Engineer: The target is a bacterial VapC family toxin from a type II toxin-antitoxin system: MIIDTSAIVAIVKGEPDAEALLVTMRDAESLRMPTPNALELSIVLGPGRLDRLMDLLQQLGIRLIDFTHQHLLVAQHAHATYGRGSGSKAKLDFGDCMVYALAKVLDEPLLFKGDDFAHTDITPAR

The starting design is a 66-residue minibinder: GIDLDQLALDPFKTIMGERATEEAQRKVREFLSKLSDKEKVEVIVRFIYIMLFGTPEDVIAYLRSR

In silico complex, binder last:
């Protein structure tokens, strides 16, 4: 299972679906996030929380996966197909294209919040 | 994946540091043992928030309010 930044933000902020996201992650055999999306998450949560964020990712059992050239090629295609200005309803941003690429390369479902991935060919985890 | 008691205990230990004694952890386990899965998830969400944005005193106040 691939974890988008939006799922972690929802959990951390205690959004209404935080419980369902945590249960879905608990029941998964594996949890993975691309390294650039962990950076995106650290930026969203703000400075001075990096050590606590890294502890949280470890406590949740999230493995960080290096972003490769293969992932880049898939992410570029995803942006052309689903990115802003493509005409797609998905409107994938910079971070979305990178997590999309890992999910496609590993052929794994994606855990996310919001509508962006719902209009893609990604299999949702919940 | 990780069980719900562990998902609460891990952030508790990170928040409290050296103050997360074996006795303190036993008291938290006893507290958790009386909760439904839904209630445990609520505790986990609160502890994760305090781990990132709060203090040890916020955990103590939360547990005392229960």
């Amino acid at each position: 299972m691939i974890i988008d930044t939006s799922a972690i933000v929802a959990i951390v902020k205690g959004e209404p679906d935080a419980e369902a996201l945590l249960v879905t992650m608990r029941d998964a055999e594996s949890l993975r996030m691309p390294t650039p999306n962990a950076l995106e998450l650290s930026i969203v949560l703000g400075p001075g929380r990096l050590d606590r964020l890294m502890d949280l990712l470890q406590q949740l059992g999230i493995r960080l996966i290096d972003f490769t050239h293969q992932h880049l090629l898939v992410a570029q295609h995803a942006h052309a197909t689903y990115g802003r200005g493509s005409g797609s309803k998905a409107k994938l941003d910079f971070g979305d294209c990178m997590v999309y690429a890992l999910a496609k390369v590993l052929d794994e479902p994606l855990l996310f919040k919001g509508d962006d991935f719902a209009h893609t060919d990604i299999t949702p985890a919940r | 994946g990780i069980d719900l008691d562990q998902l609460a205990l891990d952030p508790f230990k990170t928040i409290m540091g050296e103050r997360a004694t074996e006795e303190a952890q036993r008291k938290v386990r006893e507290f958790l043992s009386k909760l439904s899965d839904k209630e445990k998830v609520e505790v986990i969400v609160r502890f994760i928030y305090i781990m990132l944005f709060g203090t040890p005193e916020d955990v103590i106040a939360y547990l005392r309010s229960r």

What does the site look like?

Analyst: It is mostly helical, with nonpolar target residues such as Val12 and Leu56 alongside polar Glu19, Arg26, Arg49, Arg52 and Gln59. The binder meets it with helices 1 and 3. Every structure and outcome here is a computed prediction, plausible but unconfirmed by measurement.

Engineer: Each round mutates the working design, the best binder so far. What do you anticipate from Leu4→Glu + Lys38→Tyr + Phe53→Tyr?

Analyst: A large decline in predicted binding. Originally, binder Leu4 rests against target Arg26, and binder Phe53 against target Val12 and Arg49, while binder Lys38 grazes target Glu19. The variant has no reliable placement, so contacts cannot single out a cause.

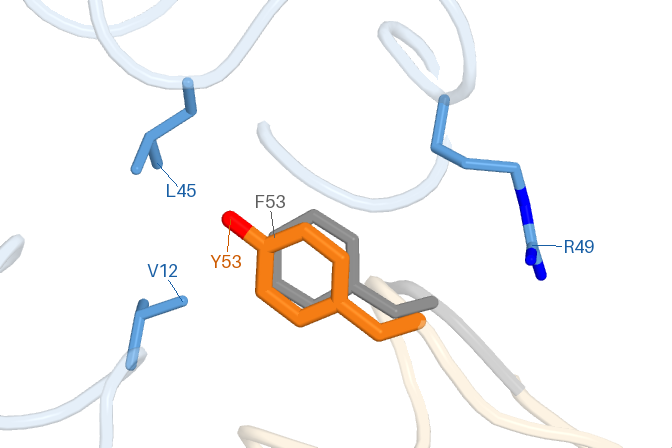
Phe53→Tyr is shown with the old side chain gray, the new one orange, and target Val12, Leu45 and Arg49 blue. Here and below, any dashes link polar atoms that lie close in one sampled model; the discussion ignores those that don't recur across predictions.

Engineer: Does Leu7→Lys + Lys38→Arg + Met51→Gln bind worse than the working design?

Analyst: Yes, it is predicted to be far worse, with no dependable binding position. Binder Met51 originally lies across target Arg52, Asp55, Leu56 and Gln59, and binder Leu7 sits near target Leu60. Making both polar may sacrifice nonpolar contact.

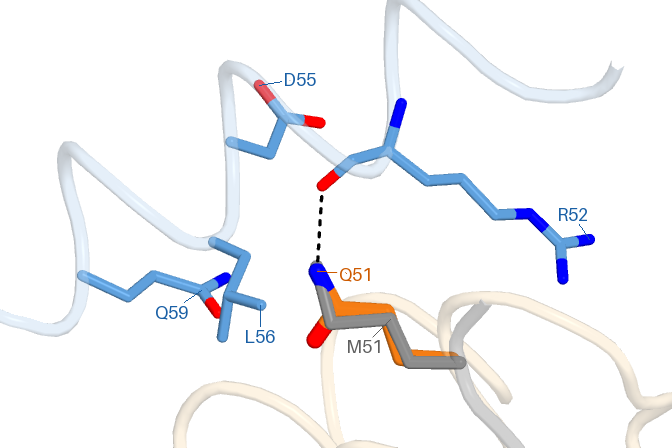
Met51→Gln is shown with target Arg52, Asp55, Leu56 and Gln59.

Engineer: Does Gly1→Asp + Asp10→Thr + Val41→His hold the target more firmly?

Analyst: No, much less firmly in the model. Beforehand, binder Gly1, Asp10 and Val41 lie by target Ala28, Gln59 and Glu19, respectively. No convincing complex emerges afterward, leaving the cause unresolved.

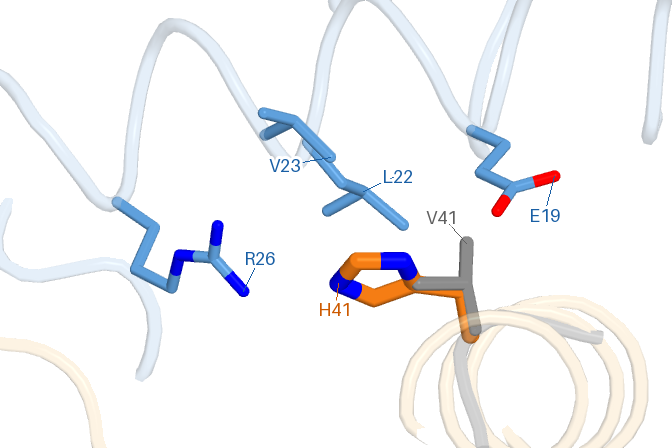
Val41→His is shown with target Glu19, Leu22, Val23 and Arg26.

Engineer: Does Ile2→Thr + Val45→Phe make the binder stick better?

Analyst: No, predicted binding stays about level, so the starting design stands. On binder helix 3, Phe45 presses against target Ile11, Ala18, Glu19 and Leu22, a patch valine only skims. However, binder Thr2 finds no stable partner and binder Leu4 leaves target Arg26, possibly cancelling the benefit.

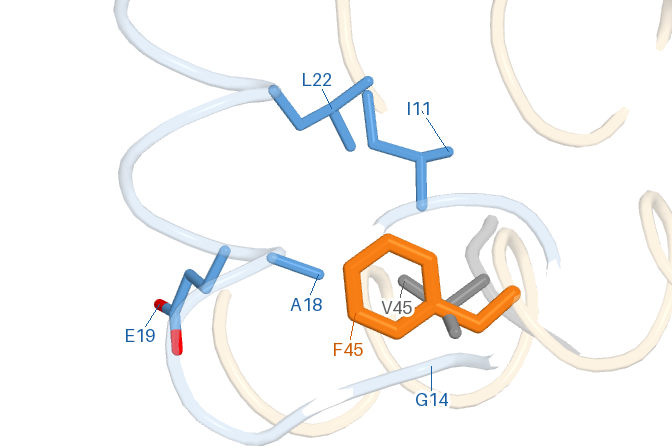
Val45→Phe is shown with target Ile11, Ala18, Glu19 and Leu22.

Engineer: Identify the impact of Ile48→Val + Phe53→Tyr on binding strength.

Analyst: Predicted strength increases, and both mutations enter the working design. Binder Val48 keeps isoleucine's contacts with target Val12 and Leu56. Binder Tyr53, with its added hydroxyl, trades packing against target Val12 and Arg49 for a hydrogen bond to the backbone of target Leu45. That bond may help, though neither mutation is isolated.

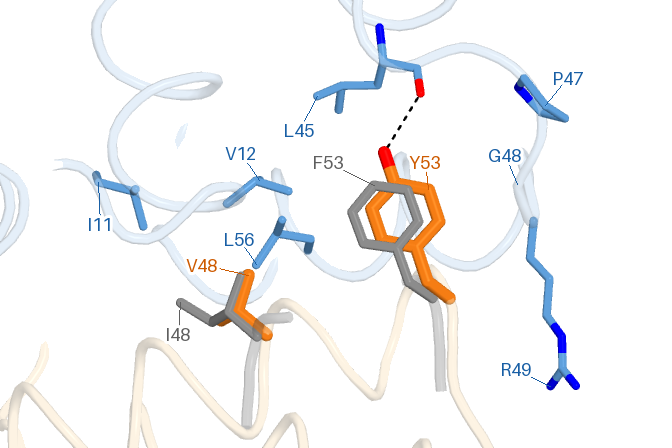
Ile48→Val + Phe53→Tyr is shown with target Val12, Leu45, Arg49 and Leu56.

Engineer: What outcome would you expect from Leu52→Glu?

Analyst: A steep predicted decline. Binder Leu52 nestles against target Val12, Arg52 and Leu53, whereas the glutamate variant cannot be placed reliably. Despite the nearby arginine, burying a charge among those nonpolar side chains is probably costly.

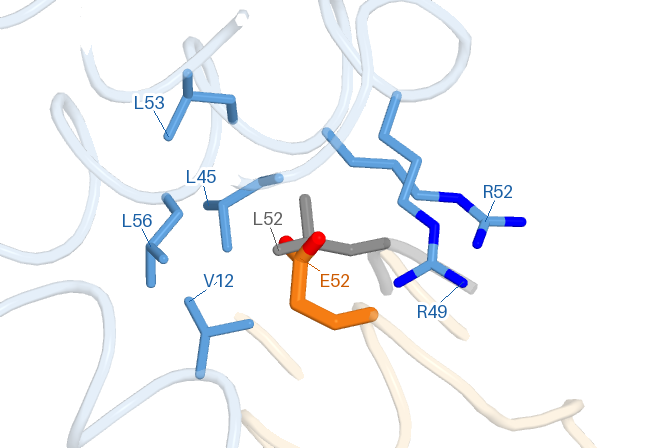
Leu52→Glu is shown with target Val12, Arg52, Leu53 and Leu56.

Engineer: Is the Lys38→Pro + Val45→Asp + Tyr53→Phe variant worse at binding?

Analyst: Yes, far worse by prediction. Binder Phe53 loses the hydrogen bond to target Leu45 and meets target Pro47 and Gly48 instead. Binder Asp45 touches target Gly14, bringing charge near a nonpolar patch. Binder Pro38 still contacts target Glu19 but may strain helix 3. Any of these could contribute.

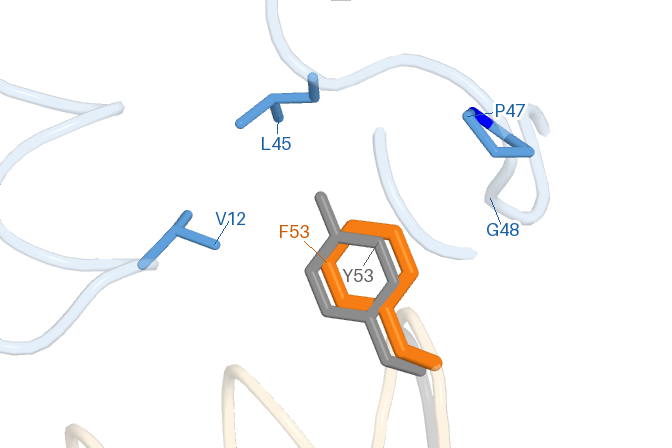
Tyr53→Phe is shown with target Val12, Leu45, Pro47 and Gly48.

Engineer: Is the target bound more firmly with Ile44→Ala + Val48→Ile + Leu52→Phe?

Analyst: Yes, more firmly in the model, and all three carry forward. Binder Phe52 retains leucine's partners, adds target Leu45, Arg49 and Leu56, and hydrogen-bonds through its backbone to that arginine. Binder Ile48 reaches target Ile11, while binder position 44 still only brushes target Leu22. Fuller nonpolar packing plausibly explains the combined gain.

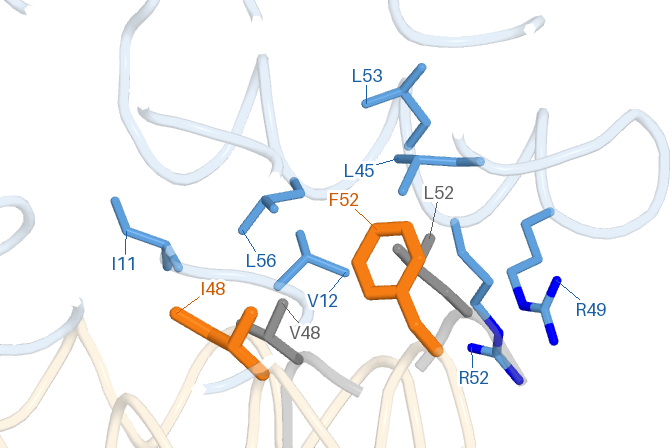
Val48→Ile + Leu52→Phe is shown with target Ile11, Val12, Leu45, Arg49 and Leu56.

Engineer: Does Asp10→Gln + Val41→His + Phe52→Val improve the binder's grip?

Analyst: No, it worsens predicted binding. Binder Val52 keeps only target Val12 among the ring's partners. Binder Gln10 loses a backbone hydrogen bond to target Gln59, while binder His41 preserves contact with target Glu19 and Val23. Losing the ring is a likely contributor.

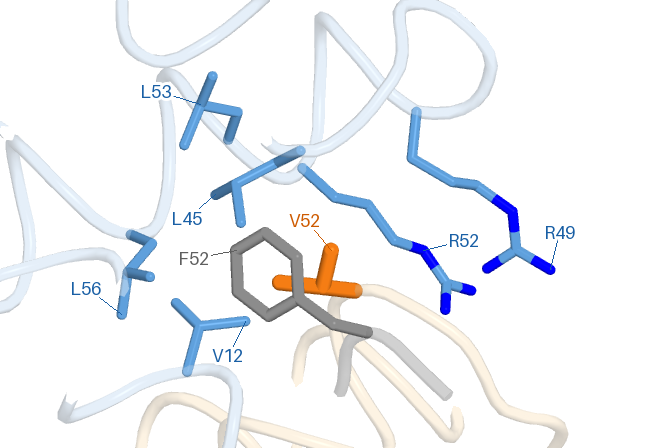
Phe52→Val is shown with target Val12, Leu45, Leu53 and Leu56.

Engineer: How does Pro11→Leu affect binding strength?

Analyst: Computed strength increases, and Leu11 joins the working design. Proline only grazes target Gln59, and leucine only grazes target Leu56 and Gln59, so direct contacts explain little. Removing proline may let binder helix 1 settle differently, consistent with new packing of binder Ile2 against target Met25 and Arg26.

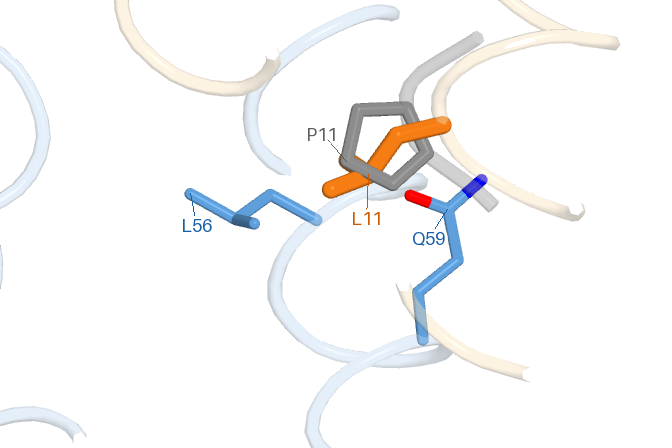
Pro11→Leu is shown with target Leu56 and Gln59.

Engineer: What do you anticipate from Gly1→Met + Met51→Leu?

Analyst: Essentially no predicted change, so neither is kept. Binder Met1 retains the backbone hydrogen bond with target Ala28 and adds contact with target Asp27. Binder Leu51 holds target Arg52 but releases target Asp55 and Leu56. These effects may be small or may offset each other.

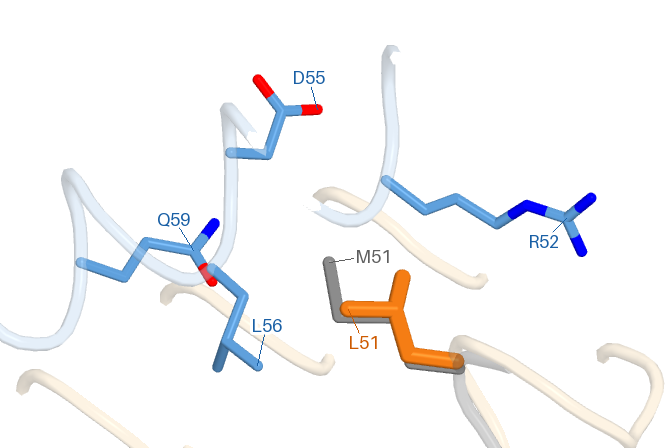
Met51→Leu is shown with target Arg52, Asp55, Leu56 and Gln59.

Engineer: Is Asp10→Glu worse than the working design?

Analyst: No, their predicted binding is comparable, and Asp10 stays. Both acidic residues lie against target Gln59 from binder helix 1. Glutamate adds a hydrogen bond from its backbone to that glutamine, without evident benefit.

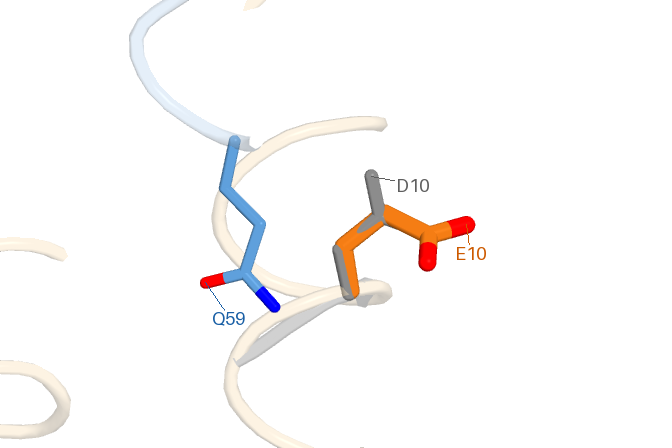
Asp10→Glu is shown with target Gln59.

Engineer: Does Ile2→Leu + Phe52→Ala leave the target more firmly bound?

Analyst: No, less firmly by prediction. In the binder's opening loop, Leu2 keeps most contacts but loses target Leu31. Binder Ala52 retains the backbone hydrogen bond to target Arg49 but none of the ring's packing, probably the greater loss.

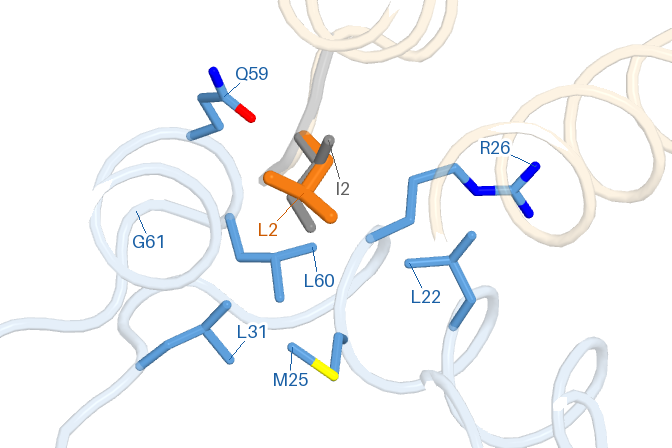
Ile2→Leu is shown with target Met25, Arg26, Leu31 and Leu60.

Engineer: Does Asp37→Tyr make the binder stick better?

Analyst: No, modelled binding gets worse. Asp37, on binder helix 3, forms a salt bridge with target Arg26. Tyrosine instead leans on target Val23 and Arg26, and binder Val41 loses target Leu22. The bulky ring may disturb neighboring packing, with the missing charge pair perhaps adding to the cost.

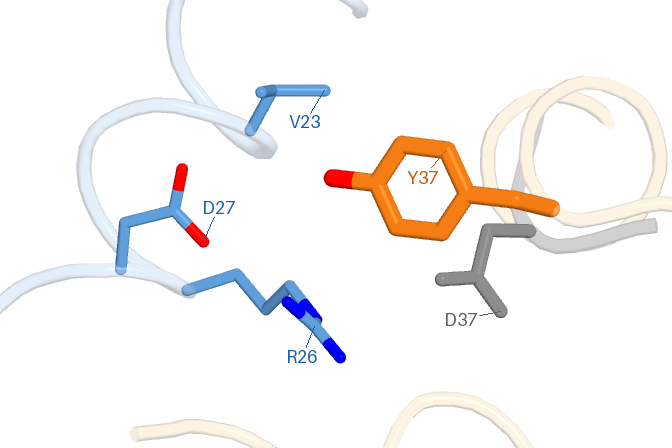
Asp37→Tyr is shown with target Val23, Arg26 and Asp27.

Engineer: Identify the impact of Val45→Pro + Phe52→Ile.

Analyst: Predicted binding strength falls sharply. Binder Pro45 keeps target Leu22 but loses target Ala18 and Glu19, while binder Ile52 gives up target Leu45, Arg49 and Leu53. The salt bridge to target Arg26 also disappears. Proline may distort binder helix 3, compounding the reduced packing.

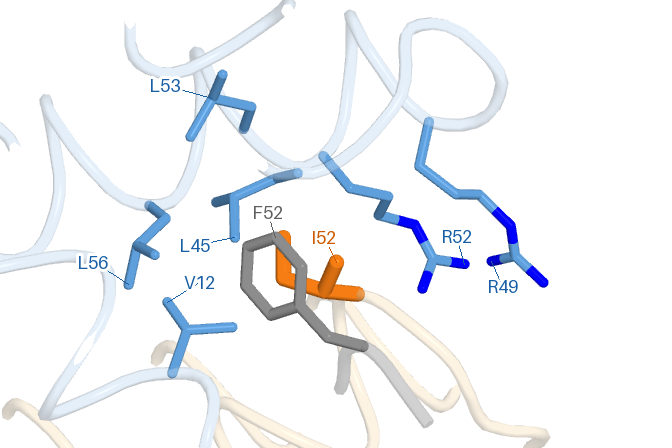
Phe52→Ile is shown with target Val12, Leu45, Arg49 and Leu53.

Engineer: What would you expect from Leu7→Lys + Tyr53→Ser?

Analyst: A large predicted decline. Binder Lys7 hydrogen-bonds to the backbone of target Gln59 but abandons target Leu22 and Leu60. Binder Tyr53 by now rests against target Val12, Lys13 and Arg49, whereas serine makes no lasting contact. Both mutations remove packing, so both may matter.

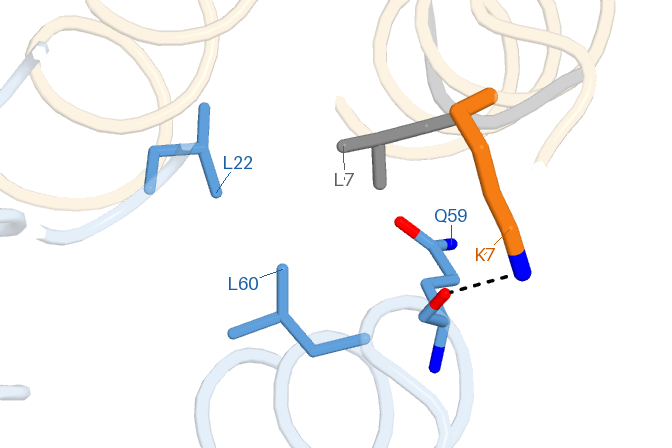
Leu7→Lys is shown with target Leu22, Gln59 and Leu60.

Engineer: Does Asp37→Gln + Glu42→Leu bind worse than the working design?

Analyst: No, they are comparable in the model, and neither mutation is kept. Binder Gln37 gives up the salt bridge to target Arg26, while binder Leu42 replaces a like-charge encounter with target Glu19 by packing against it. Relieved repulsion may offset the loss, or the bridge may matter only modestly.

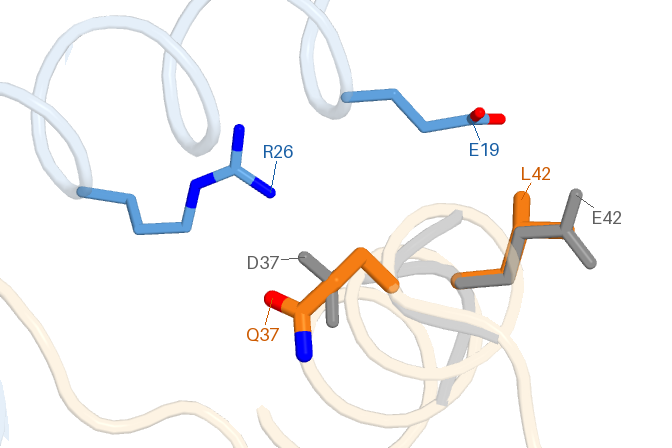
Asp37→Gln + Glu42→Leu is shown with target Glu19 and Arg26.

Engineer: Does Ile48→Arg + Tyr53→Phe hold the target more firmly?

Analyst: No, far less firmly by prediction, with no trustworthy arrangement of the complex. Binder Ile48 normally sits against target Ile11, Val12 and Leu56, where a long, charged arginine probably fits badly. Removing the hydroxyl of binder Tyr53 may also contribute.

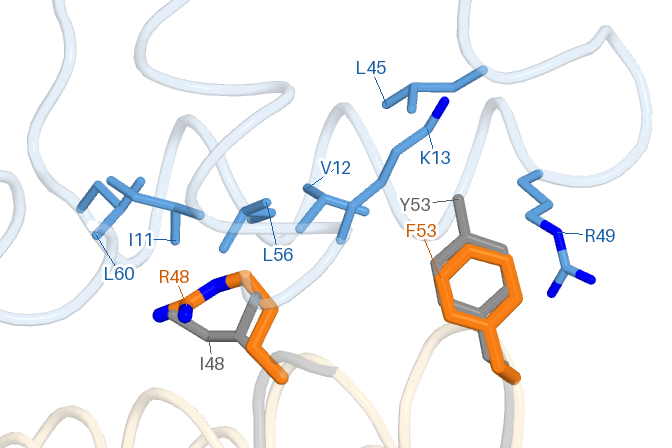
Ile48→Arg + Tyr53→Phe is shown with target Ile11, Val12, Lys13, Arg49 and Leu56.

Engineer: Does Val41→Gln + Phe52→Lys make the binder stick better?

Analyst: No, predicted binding is much worse, and the binder sits differently. Binder Gln41 moves from target Glu19, Leu22 and Val23 to target Arg52, Asp55 and Leu56. Binder Lys52 leaves the ring's patch and hydrogen-bonds to the backbone of target Leu60. Losing two nonpolar anchors plausibly undoes the original fit.

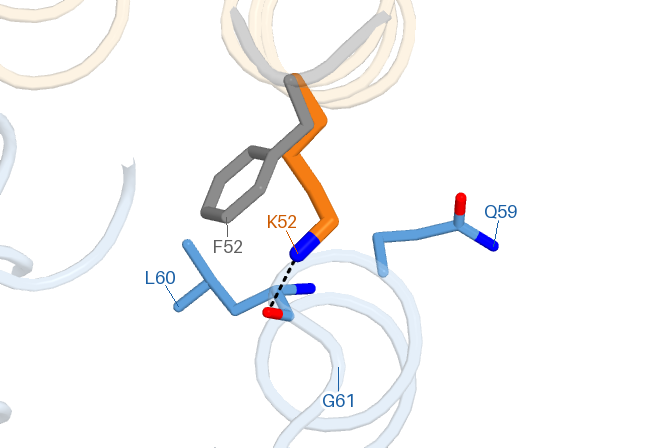
Phe52→Lys is shown with target Gln59, Leu60 and Gly61, with the old binder laid onto the new pose.

Engineer: Which design comes out best overall?

Analyst: The one carrying Pro11→Leu + Ile44→Ala + Leu52→Phe + Phe53→Tyr, with position 48 back at isoleucine. It is predicted to bind far better than the start, and its interface is modelled with confidence.

Its sequence is: GIDLDQLALDLFKTIMGERATEEAQRKVREFLSKLSDKEKVEVAVRFIYIMFYGTPEDVIAYLRSR

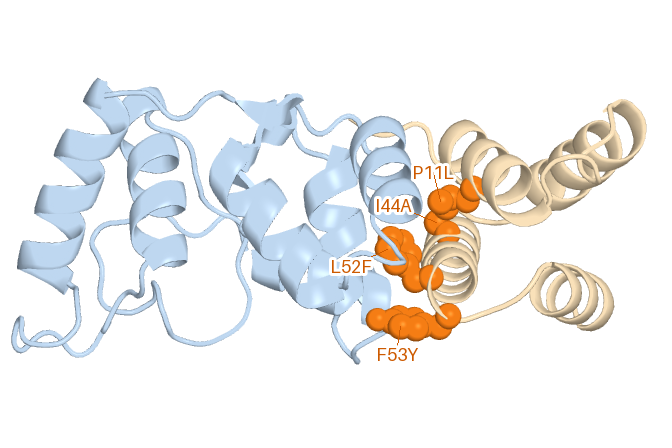
The final complex is shown with the target pale blue, the binder pale orange, and side chains that differ from the start as orange spheres.

Engineer: What does this target want from a binder?

Analyst: The predictions favor a nonpolar face on binder helix 3. At its center, Phe52 spans target Val12, Leu45, Arg49, Arg52, Leu53 and Leu56, with isoleucine or valine at binder position 48 alongside. Binder Val41 and Val45 cover the area around target Leu22, binder Met51 reaches target Leu56, and binder Tyr53 lays an aromatic ring against target Val12, Lys13 and Arg49.

Near the binder's N-terminus, they favor nonpolar Ile2 and Leu7 against target Leu60, and leucine over proline at binder position 11, the only gain traced to a single mutation. Opposite target Arg26, aspartate suits binder position 37 better than tyrosine.

They argue most directly against glutamate at binder position 52. Combined mutations also caution against lysine or smaller side chains there, charges at binder positions 7, 45 and 48, serine at 53, and proline in helix 3.